Designing a nanobody against a Halococcus output domain protein

The surface covered by the binder lay across two helical stretches, a short strand and the nearby loops of a halobacterial output domain-containing protein from Halococcus. It mixed nonpolar alanine, leucine and isoleucine side chains with many aspartates and glutamates.

The target sequence was: MSTTESLTNRERVENALAALLETDENGNSYRYFRASDLNDIDPEVSGAIAGSHLPTIEEESPLSNGLVVDRYTDTDCGPTLWTVRREQ

The starting binder, a nanobody (VHH), was: QVQLVESGGGLVQPGGSLRLSCAASGFTFSNYFMNWYRQVPGQGLEWVTSIALGGITFYADSVKGRFTVSRDNPKSTVSLQMNSLKPEDTGVYYCMAHRVLDRLDKHWGQGTQVTVSS

Predicted complex (target, then binder):
């Protein structure tokens, strides 16, 4: 058994997304973000790392832990804006 | 006024343990990510660990398995248990509070010295 196993980059991105959704005083369960914003949560997740995983996470949503990632802005408006929420 | 005060630093031999504490005031502690950074001699400021509002933790690879971060929202404190300390862990440890996605709202403590030496 290993309690110190390294996380893959994909796992780091998913953990950072889950952290964005922890506690909201108003009960809201979604957040807007850009790929680079995840670096504020986990400094080892660069914008490039997050950006390389977010499209696949979007395609695979809902994830097994209930996270749903969607693209919020269209492609002709600067950096992609994403949303993350829990199912329902 | 916002204030973060670190404590618990000191001199310890390699392989030893220390527990750092950071006491917060002047803001709604439960709405902030809490972070530990360190200034290692001869290197820049290095991120060590973070703990999210609801308790998800993040660790730099260099400390994973040796350090444990925790928070106590009712007491407005965050703690860092440091085990199996190495000389390269020597530095000034800073507590930092920030609201994710509010890039201008970061607050830093004054730091506490940790020295790991024979």
């Amino acid at each position: 058994m290993s309690t110190t196993e390294s996380l893959t980059n994909r796992e780091r991105v998913e953990n950072a997304l889950a952290a964005l959704l922890e506690t909201d005083e108003n009960g809201n369960s979604y957040r807007y973000f850009r790929a680079s914003d995840l670096n504020d949560i986990d400094p080892e997740v660069s914008g490039a790392i997050a950006g390389s995983h977010l499209p696949t996470i979007e395609e695979e949503s809902p994830l097994s832990n209930g996270l749903v990632v969607d693209r919020y802005t269209d492609t002709d408006c600067g950096p992609t804006l994403w949303t993350v929420r829990r199912e329902q | 006024q916002v204030q973060l005060v670190e404590s618990g630093g000191g001199l310890v031999q390699p392989g030893g343990s220390l527990r750092l504490s950071c006491a917060a005031s002047g803001f709604t502690f439960s709405n902030y990510f809490m972070n530990w950074y360190r200034q290692v001699p001869g290197q820049g400021l290095e991120w060590v660990t973070s703990i999210a509002l609801g308790g998800i933790t993040f660790y730099a690879d260099s400390v994973k398995g040796r350090f444990t971060v925790s928070r106590d929202n009712p007491k407005s404190t965050v703690s860092l248990q440091m085990n199996s300390l190495k000389p390269e862990d020597t530095g000034v440890y800073y507590c930092m509070a920030h609201r994710v996605l509010d890039r201008l709202d970061k607050h830093w403590g004054q730091g506490t010295q940790v020295t790991v030496s024979s």

All structures and binding outcomes here were model predictions, so experiments might tell a different story. A script chose the edits, and each trial applied them to the running best, the top design up to that point. Residues are numbered sequentially along each chain, without an antibody numbering scheme, and belong to the binder unless identified as the target's. CDR1, CDR2 and CDR3 are the nanobody's variable loops.

Trial 1. When F33->Q + A52->L + L101->Y was introduced into the starting design, predicted binding declined. The edits traded an aromatic ring for an amide in CDR1 and added bulk in CDR2 and CDR3. Neither design could be placed reliably on the target, so contacts could not explain the decline. The start remained the running best.

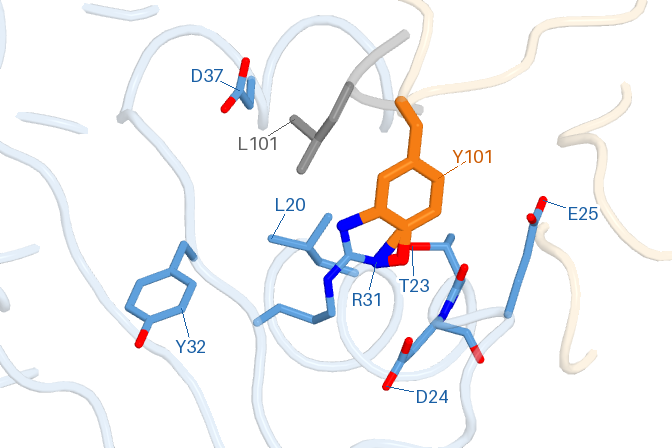
L101->Y near target L20, R31 and D37, with the old side chain in gray, the new one in orange and target residues in blue. These views use one predicted model apiece and draw its polar contacts as dashes; the text counts only contacts that most of the models share.

Trial 2. What G54->M + I56->H + V100->F produced was weaker predicted binding. CDR2 lost a flexible glycine and took on a polar ring, while CDR3 gained a large aromatic group. Again there was no dependable binding geometry to interpret, and the edits were dropped.

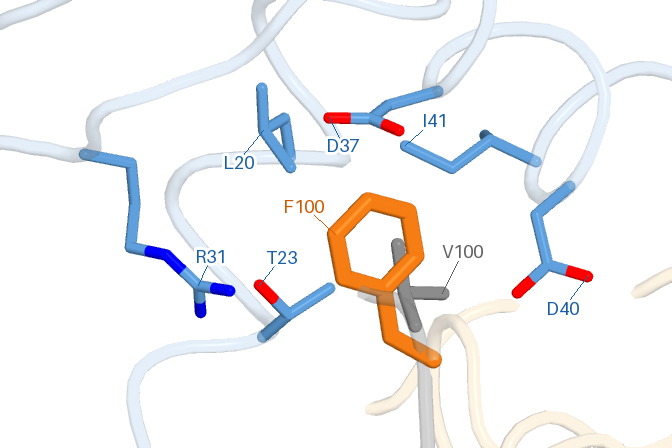
V100->F with target L20, D37, D40 and I41.

Trial 3. For L53->P, the prediction was favorable. The nanobody now settled into a defined position, with P53 in CDR2 resting against target E22. Proline's ring restricts the backbone, so it may have held the loop in a shape that suited this surface. The edit was carried forward.

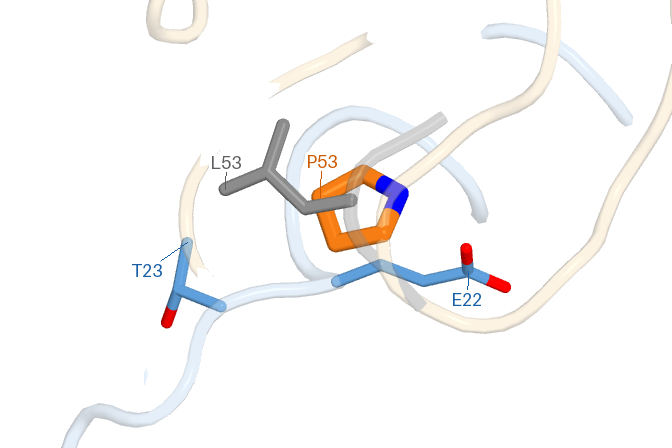
L53->P beside target E22 and T23.

Trial 4. In the presence of G55->L + I56->F + Y59->F, modelled binding appeared greatly diminished. In the running best, the G55 backbone hydrogen-bonded to target E22, I56 lay against target A18, A19 and E22, and Y59 only grazed target E44. The variant had no reliable placement and was discarded. Larger side chains at 55 and 56 may have crowded CDR2 against the helix, though no single edit could be blamed.

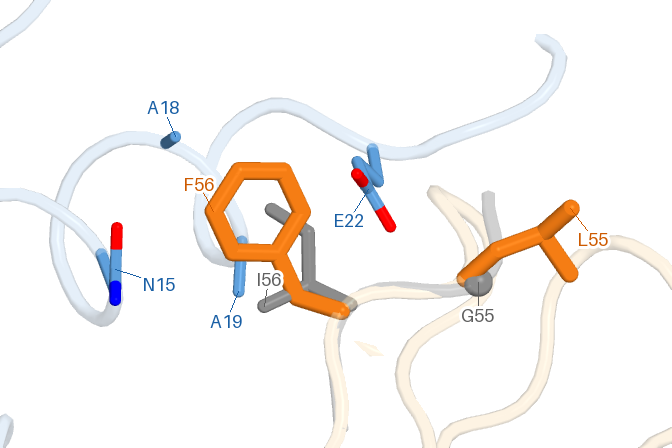
I56->F and G55->L, laid onto the earlier design's pose, with target N15, A18, A19 and E22.

Trial 5. When F33->L + P53->L was introduced into the running best, predicted binding declined sharply. F33 in CDR1 had covered the nonpolar target residues A19 and I41, and P53 had touched target E22. The binding geometry became uncertain again, as it had been with the original leucine at 53. That reversal could have accounted for the loss, leaving the cost of removing the aromatic ring unknown. Neither edit was kept.

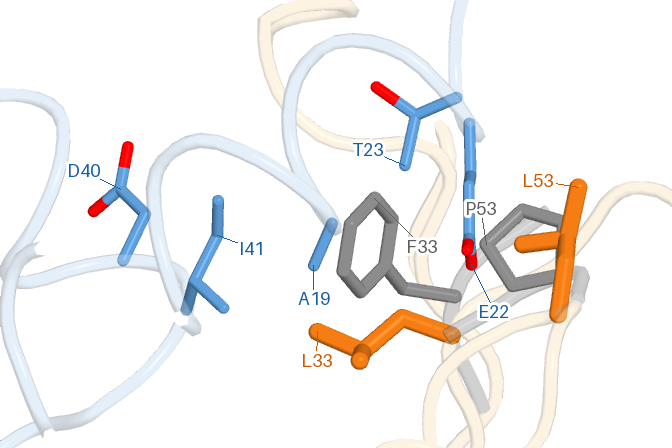
F33->L and P53->L with target A19, E22, T23 and I41.

Trial 6. S50->G + G54->K produced much tighter predicted binding. In CDR2, S50 had only brushed target I41, and glycine made no lasting contact. K54 kept the backbone hydrogen bond to target E22 and also leaned against that residue, a plausible gain for a long, positive side chain beside a glutamate. In CDR3, H98 came into contact with target D40. The contributions of the two edits could not be separated, and both entered the running best.

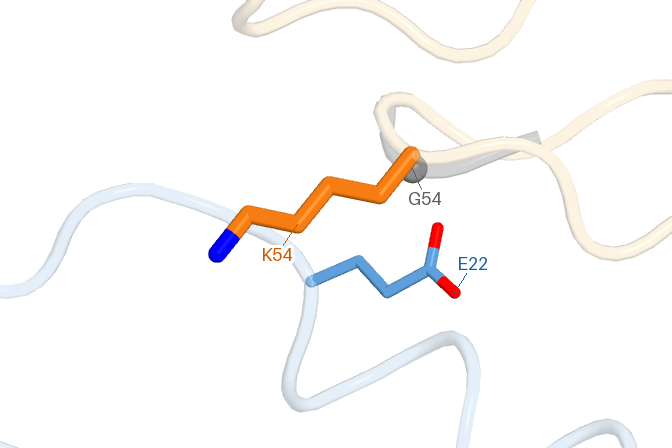
G54->K beside target E22.

Trial 7. For P53->K + V100->E, the prediction was strongly unfavorable. P53 had sat against target E22 and T23, and V100 in CDR3 against target L20 and I41. The variant could not be positioned with confidence and was set aside. Losing proline may have loosened CDR2, while glutamate would have put a negative charge on a nonpolar patch with acidic neighbors.

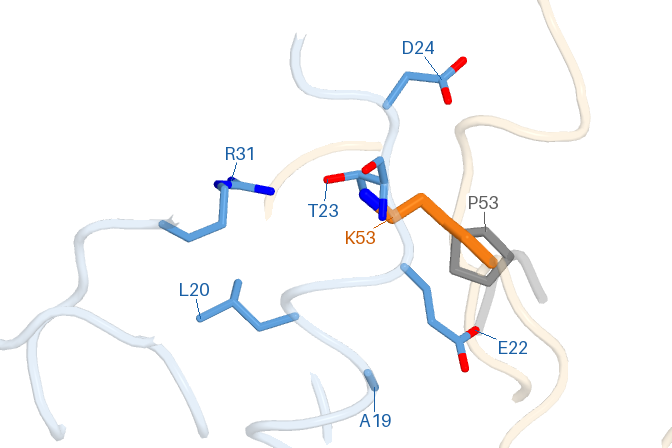
P53->K, laid onto the earlier design's pose, with target E22, T23 and D24.

Trial 8. In the presence of K54->R + T57->S + L101->Q, computed binding appeared essentially unaffected. R54 preserved lysine's contacts with target E22 and added a hydrogen bond to its backbone. Position 57 had no steady contact before or after. L101 had rested on target L20 and D37, whereas Q101 left the leucine, stayed against the aspartate and hydrogen-bonded to target R31, D37 and the Y32 backbone. V100 also reached target D37. The new hydrogen bonds may only have repaid the lost nonpolar contact and the cost of stripping water from polar groups. The running best did not change.

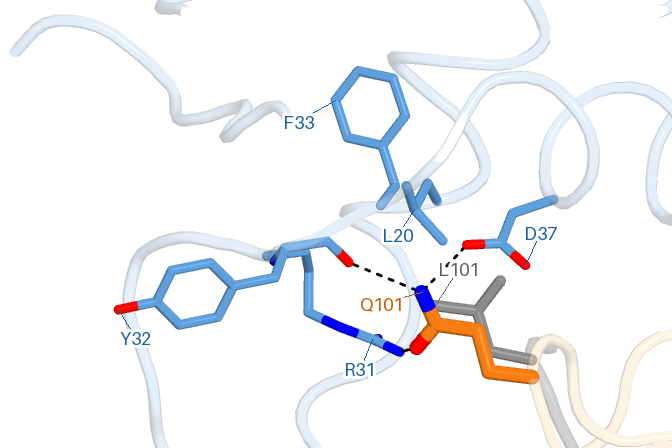
L101->Q with target L20, R31, Y32 and D37.

Trial 9. When A52->L + G55->S + F58->W was introduced, predicted binding fell steeply. A52 had touched target A19, the G55 backbone had bonded to target E22, and F58 had spanned target N15, A16, A19, I41 and D42. Each edit enlarged a CDR2 residue lying close to the target, so crowding was a reasonable explanation, although the variant gave no trustworthy complex in which to check it. The edits were dropped.

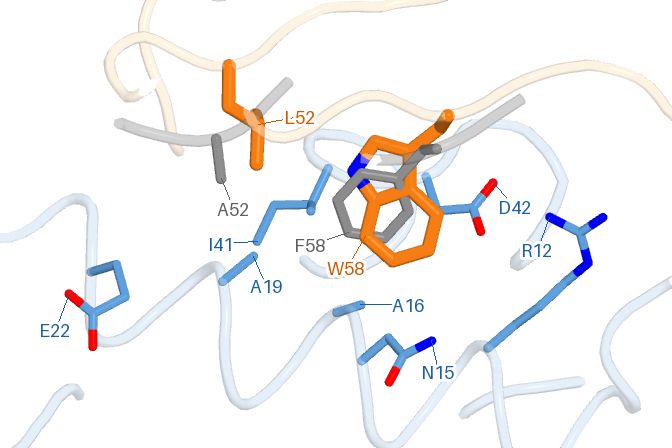
F58->W and A52->L with target N15, A16, A19 and I41.

Trial 10. What P53->L + V100->I produced was far weaker modelled binding. L53 made a backbone hydrogen bond to target E22 but lacked proline's packing against target E22 and T23. Position 100 stayed on target I41 and exchanged target L20 for D40. Elsewhere, G55 lost its bond to target E22, and H98 parted from target D40. Even these nonpolar swaps seemed to disturb their neighbors in the loops, and neither was retained.

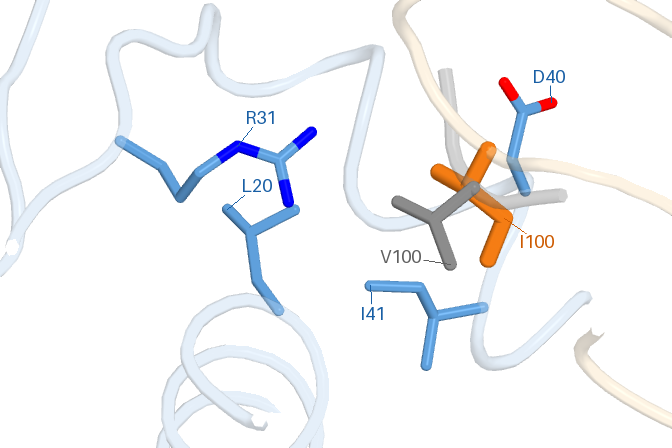
V100->I with target L20, R31, D40 and I41.

Trial 11. The prediction for A52->T + K54->M + I56->A was highly unfavorable. The original residues had together covered target A18, A19 and E22, and the variant found no clear position. Branching at 52, loss of the positive charge at 54 or a gap left by shortening 56 could each have contributed. The running best stood.

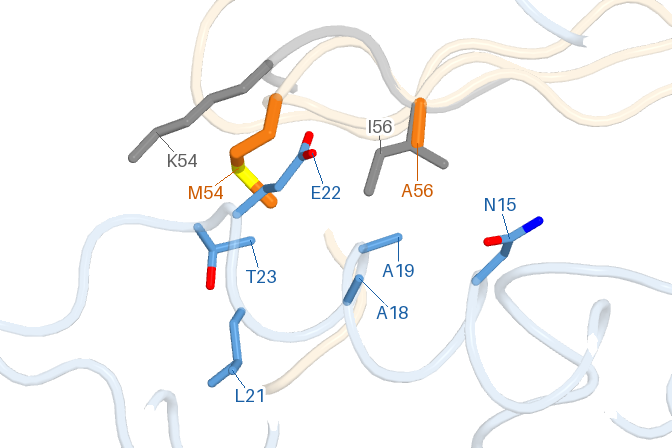
K54->M and I56->A, laid onto the earlier design's pose, with target A18, A19 and E22.

Trial 12. With I56->V + F58->Y + L101->A present, predicted binding appeared much diminished. The edits trimmed the side chains that had met target A18, A19 and E22 (I56) and target L20 and D37 (L101). They also added a hydroxyl to the ring bridging target A19 and I41. No reliable complex emerged, perhaps because nonpolar contact was lost or the hydroxyl was hard to accommodate. The variant was discarded.

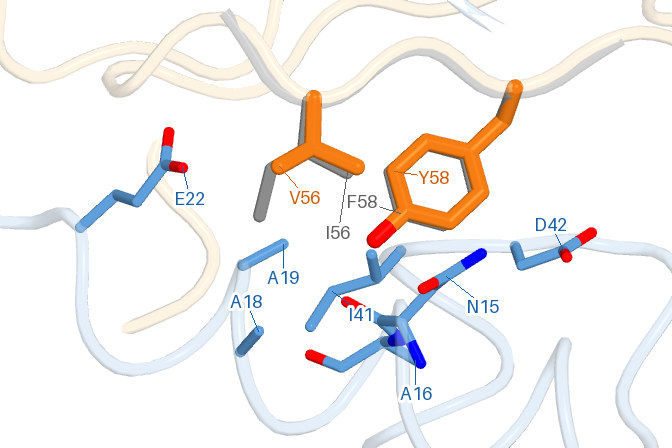
F58->Y and I56->V, laid onto the earlier design's pose, with target N15, A18, A19 and I41.

Trial 13. When G50->N + R99->K + R103->K was introduced into the running best, predicted binding improved. None of the replaced residues had held a steady target contact. Now N50 hydrogen-bonded to the backbone of target I41, and K103 in CDR3 formed salt bridges with target D37 and D40, while K99 remained unengaged. N31 in CDR1 gained packing against target D24 and a hydrogen bond to its backbone, V100 reached target D37, and framework W47 left target E44. Since arginine is also positive, the new salt bridges probably reflected lysine's fit or a shift in the loop. All three edits were carried forward, with their individual effects unresolved.

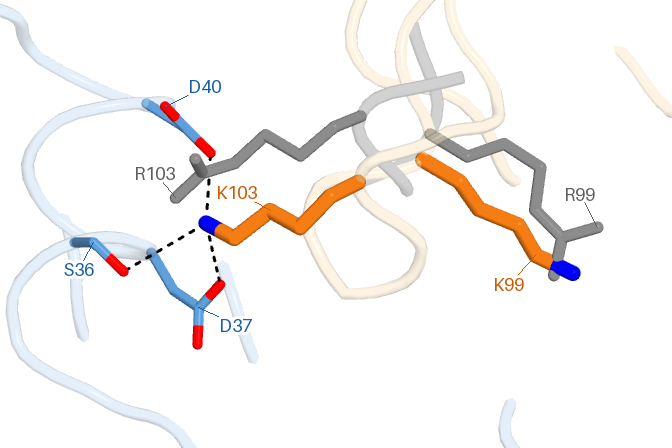
R103->K and R99->K with target S36, D37 and D40.

Trial 14. L101->G produced weaker computed binding. Leucine had lain against target L20, R31 and D37, whereas glycine only skimmed the aspartate. The K103 salt bridges disappeared too, as did the packing of N31 against target D24. This lone edit suggested that a side chain at 101 both filled space and helped position CDR3, a job glutamine may also have done in trial 8. Leucine stayed.

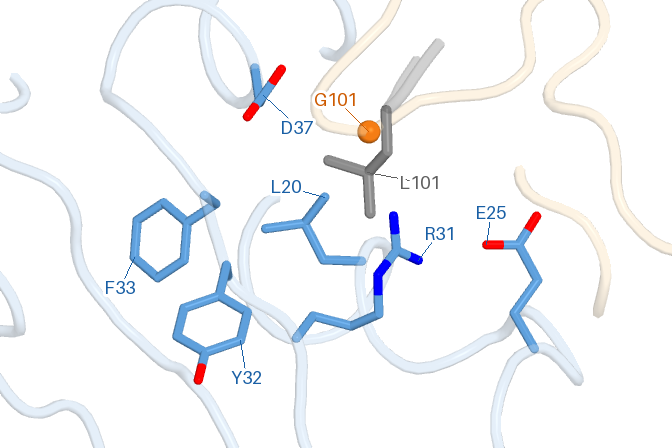
L101->G with target L20, R31 and D37.

Trial 15. For A52->V + K54->E + K103->G, the prediction was strongly unfavorable. The edits added bulk where A52 had met target A19, reversed the charge beside target E22, and removed the lysine that had paired with target D37 and D40. Any of these could have hurt, but the variant had no dependable placement to help distinguish them. It was set aside.

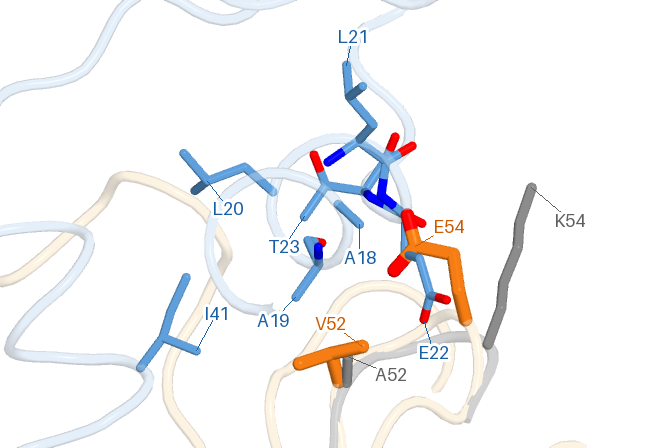
K54->E and A52->V, laid onto the earlier design's pose, with target A19, E22 and T23.

Trial 16. In the presence of P53->I, modelled binding appeared greatly diminished. Isoleucine still touched target T23, but a backbone hydrogen bond replaced proline's packing against target E22. G55 lost its own bond to that glutamate and N31 lost its hold on target D24, although W47 regained target E44. The G55 bond had also vanished with leucine at 53 in trial 10, supporting the idea that proline organized the surrounding loop. Proline was kept.

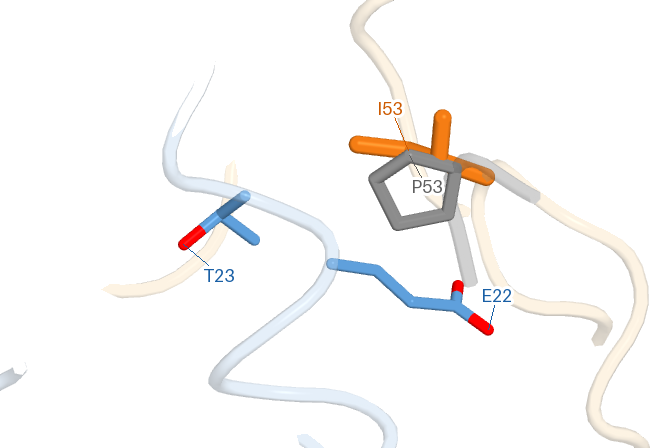
P53->I beside target E22 and T23.

Trial 17. When N50->W + P53->R was introduced, predicted binding dropped sharply. N50 had bonded to the backbone of target I41, and P53 had fitted against target E22 and T23. The variant could not be placed reliably. Tryptophan may have been too large, but the previous trial had shown that replacing proline alone could be very costly. Both edits were dropped.

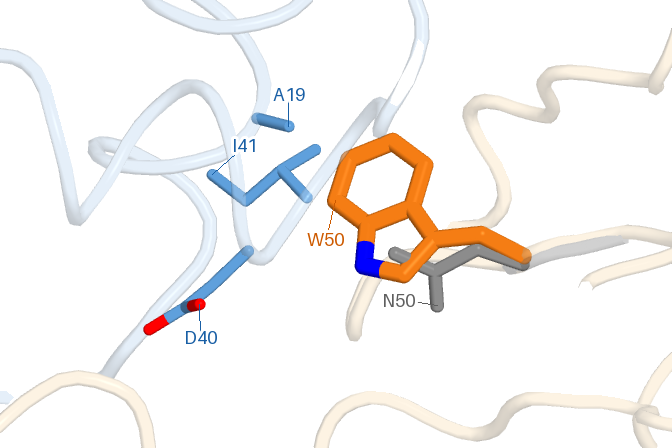
N50->W, laid onto the earlier design's pose, with target A19, D40 and I41.

Trial 18. What N31->A + I56->L + L101->A produced was much weaker predicted binding. A31 gave up asparagine's contacts with target T23 and D24, while L56 touched the same target residues as isoleucine. A101 lost the packing against target L20, R31 and D37, and its backbone bonded to target D40 instead. H98 gained a hydrogen bond to the backbone of target D40 and V100 met target L20, but K103 lost its salt bridge to target D37. The contacts pointed toward the alanines as the cause, without isolating either. The edits were not kept.

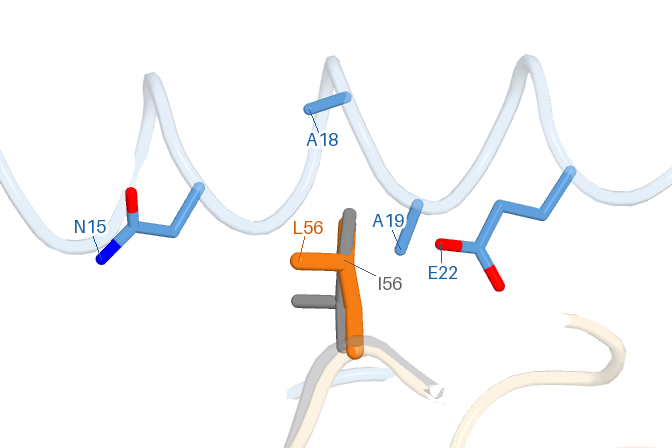
I56->L with target N15, A18, A19 and E22.

The best design overall came from trial 13. It differed from the start by S50->N + L53->P + G54->K + R99->K + R103->K, had a confidently modelled interface, and was predicted to bind far better.

Its sequence was: QVQLVESGGGLVQPGGSLRLSCAASGFTFSNYFMNWYRQVPGQGLEWVTNIAPKGITFYADSVKGRFTVSRDNPKSTVSLQMNSLKPEDTGVYYCMAHKVLDKLDKHWGQGTQVTVSS

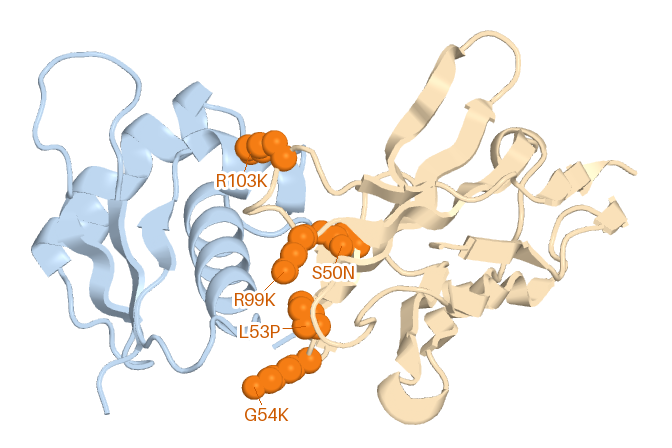
The whole final complex, with the target in pale blue, the binder in pale orange and the side chains that differ from the start as orange spheres.

Against this target, the predictions favored a CDR2 fitted closely around target A19 and E22. Proline at 53 had the clearest support, since single edits tested both its gain and its loss. Around it, the best design had small residues at 52 and 55, a positive side chain at 54, isoleucine at 56, and phenylalanines at 33 and 58 over target A19 and I41. Asparagines at 31 and 50 bonded to the target backbone. In CDR3, the predictions favored a substantial side chain at 101 (leucine, or possibly glutamine), alongside valine at 100 on target I41 and lysine at 103 facing target D37 and D40.

The changes to avoid, by the same predictions, were replacing P53 and stripping the side chain from 101. Enlarging 52, 55 or 58, altering I56, and placing acidic residues at 54 or 100 also accompanied large losses, although that evidence came only from combined edits.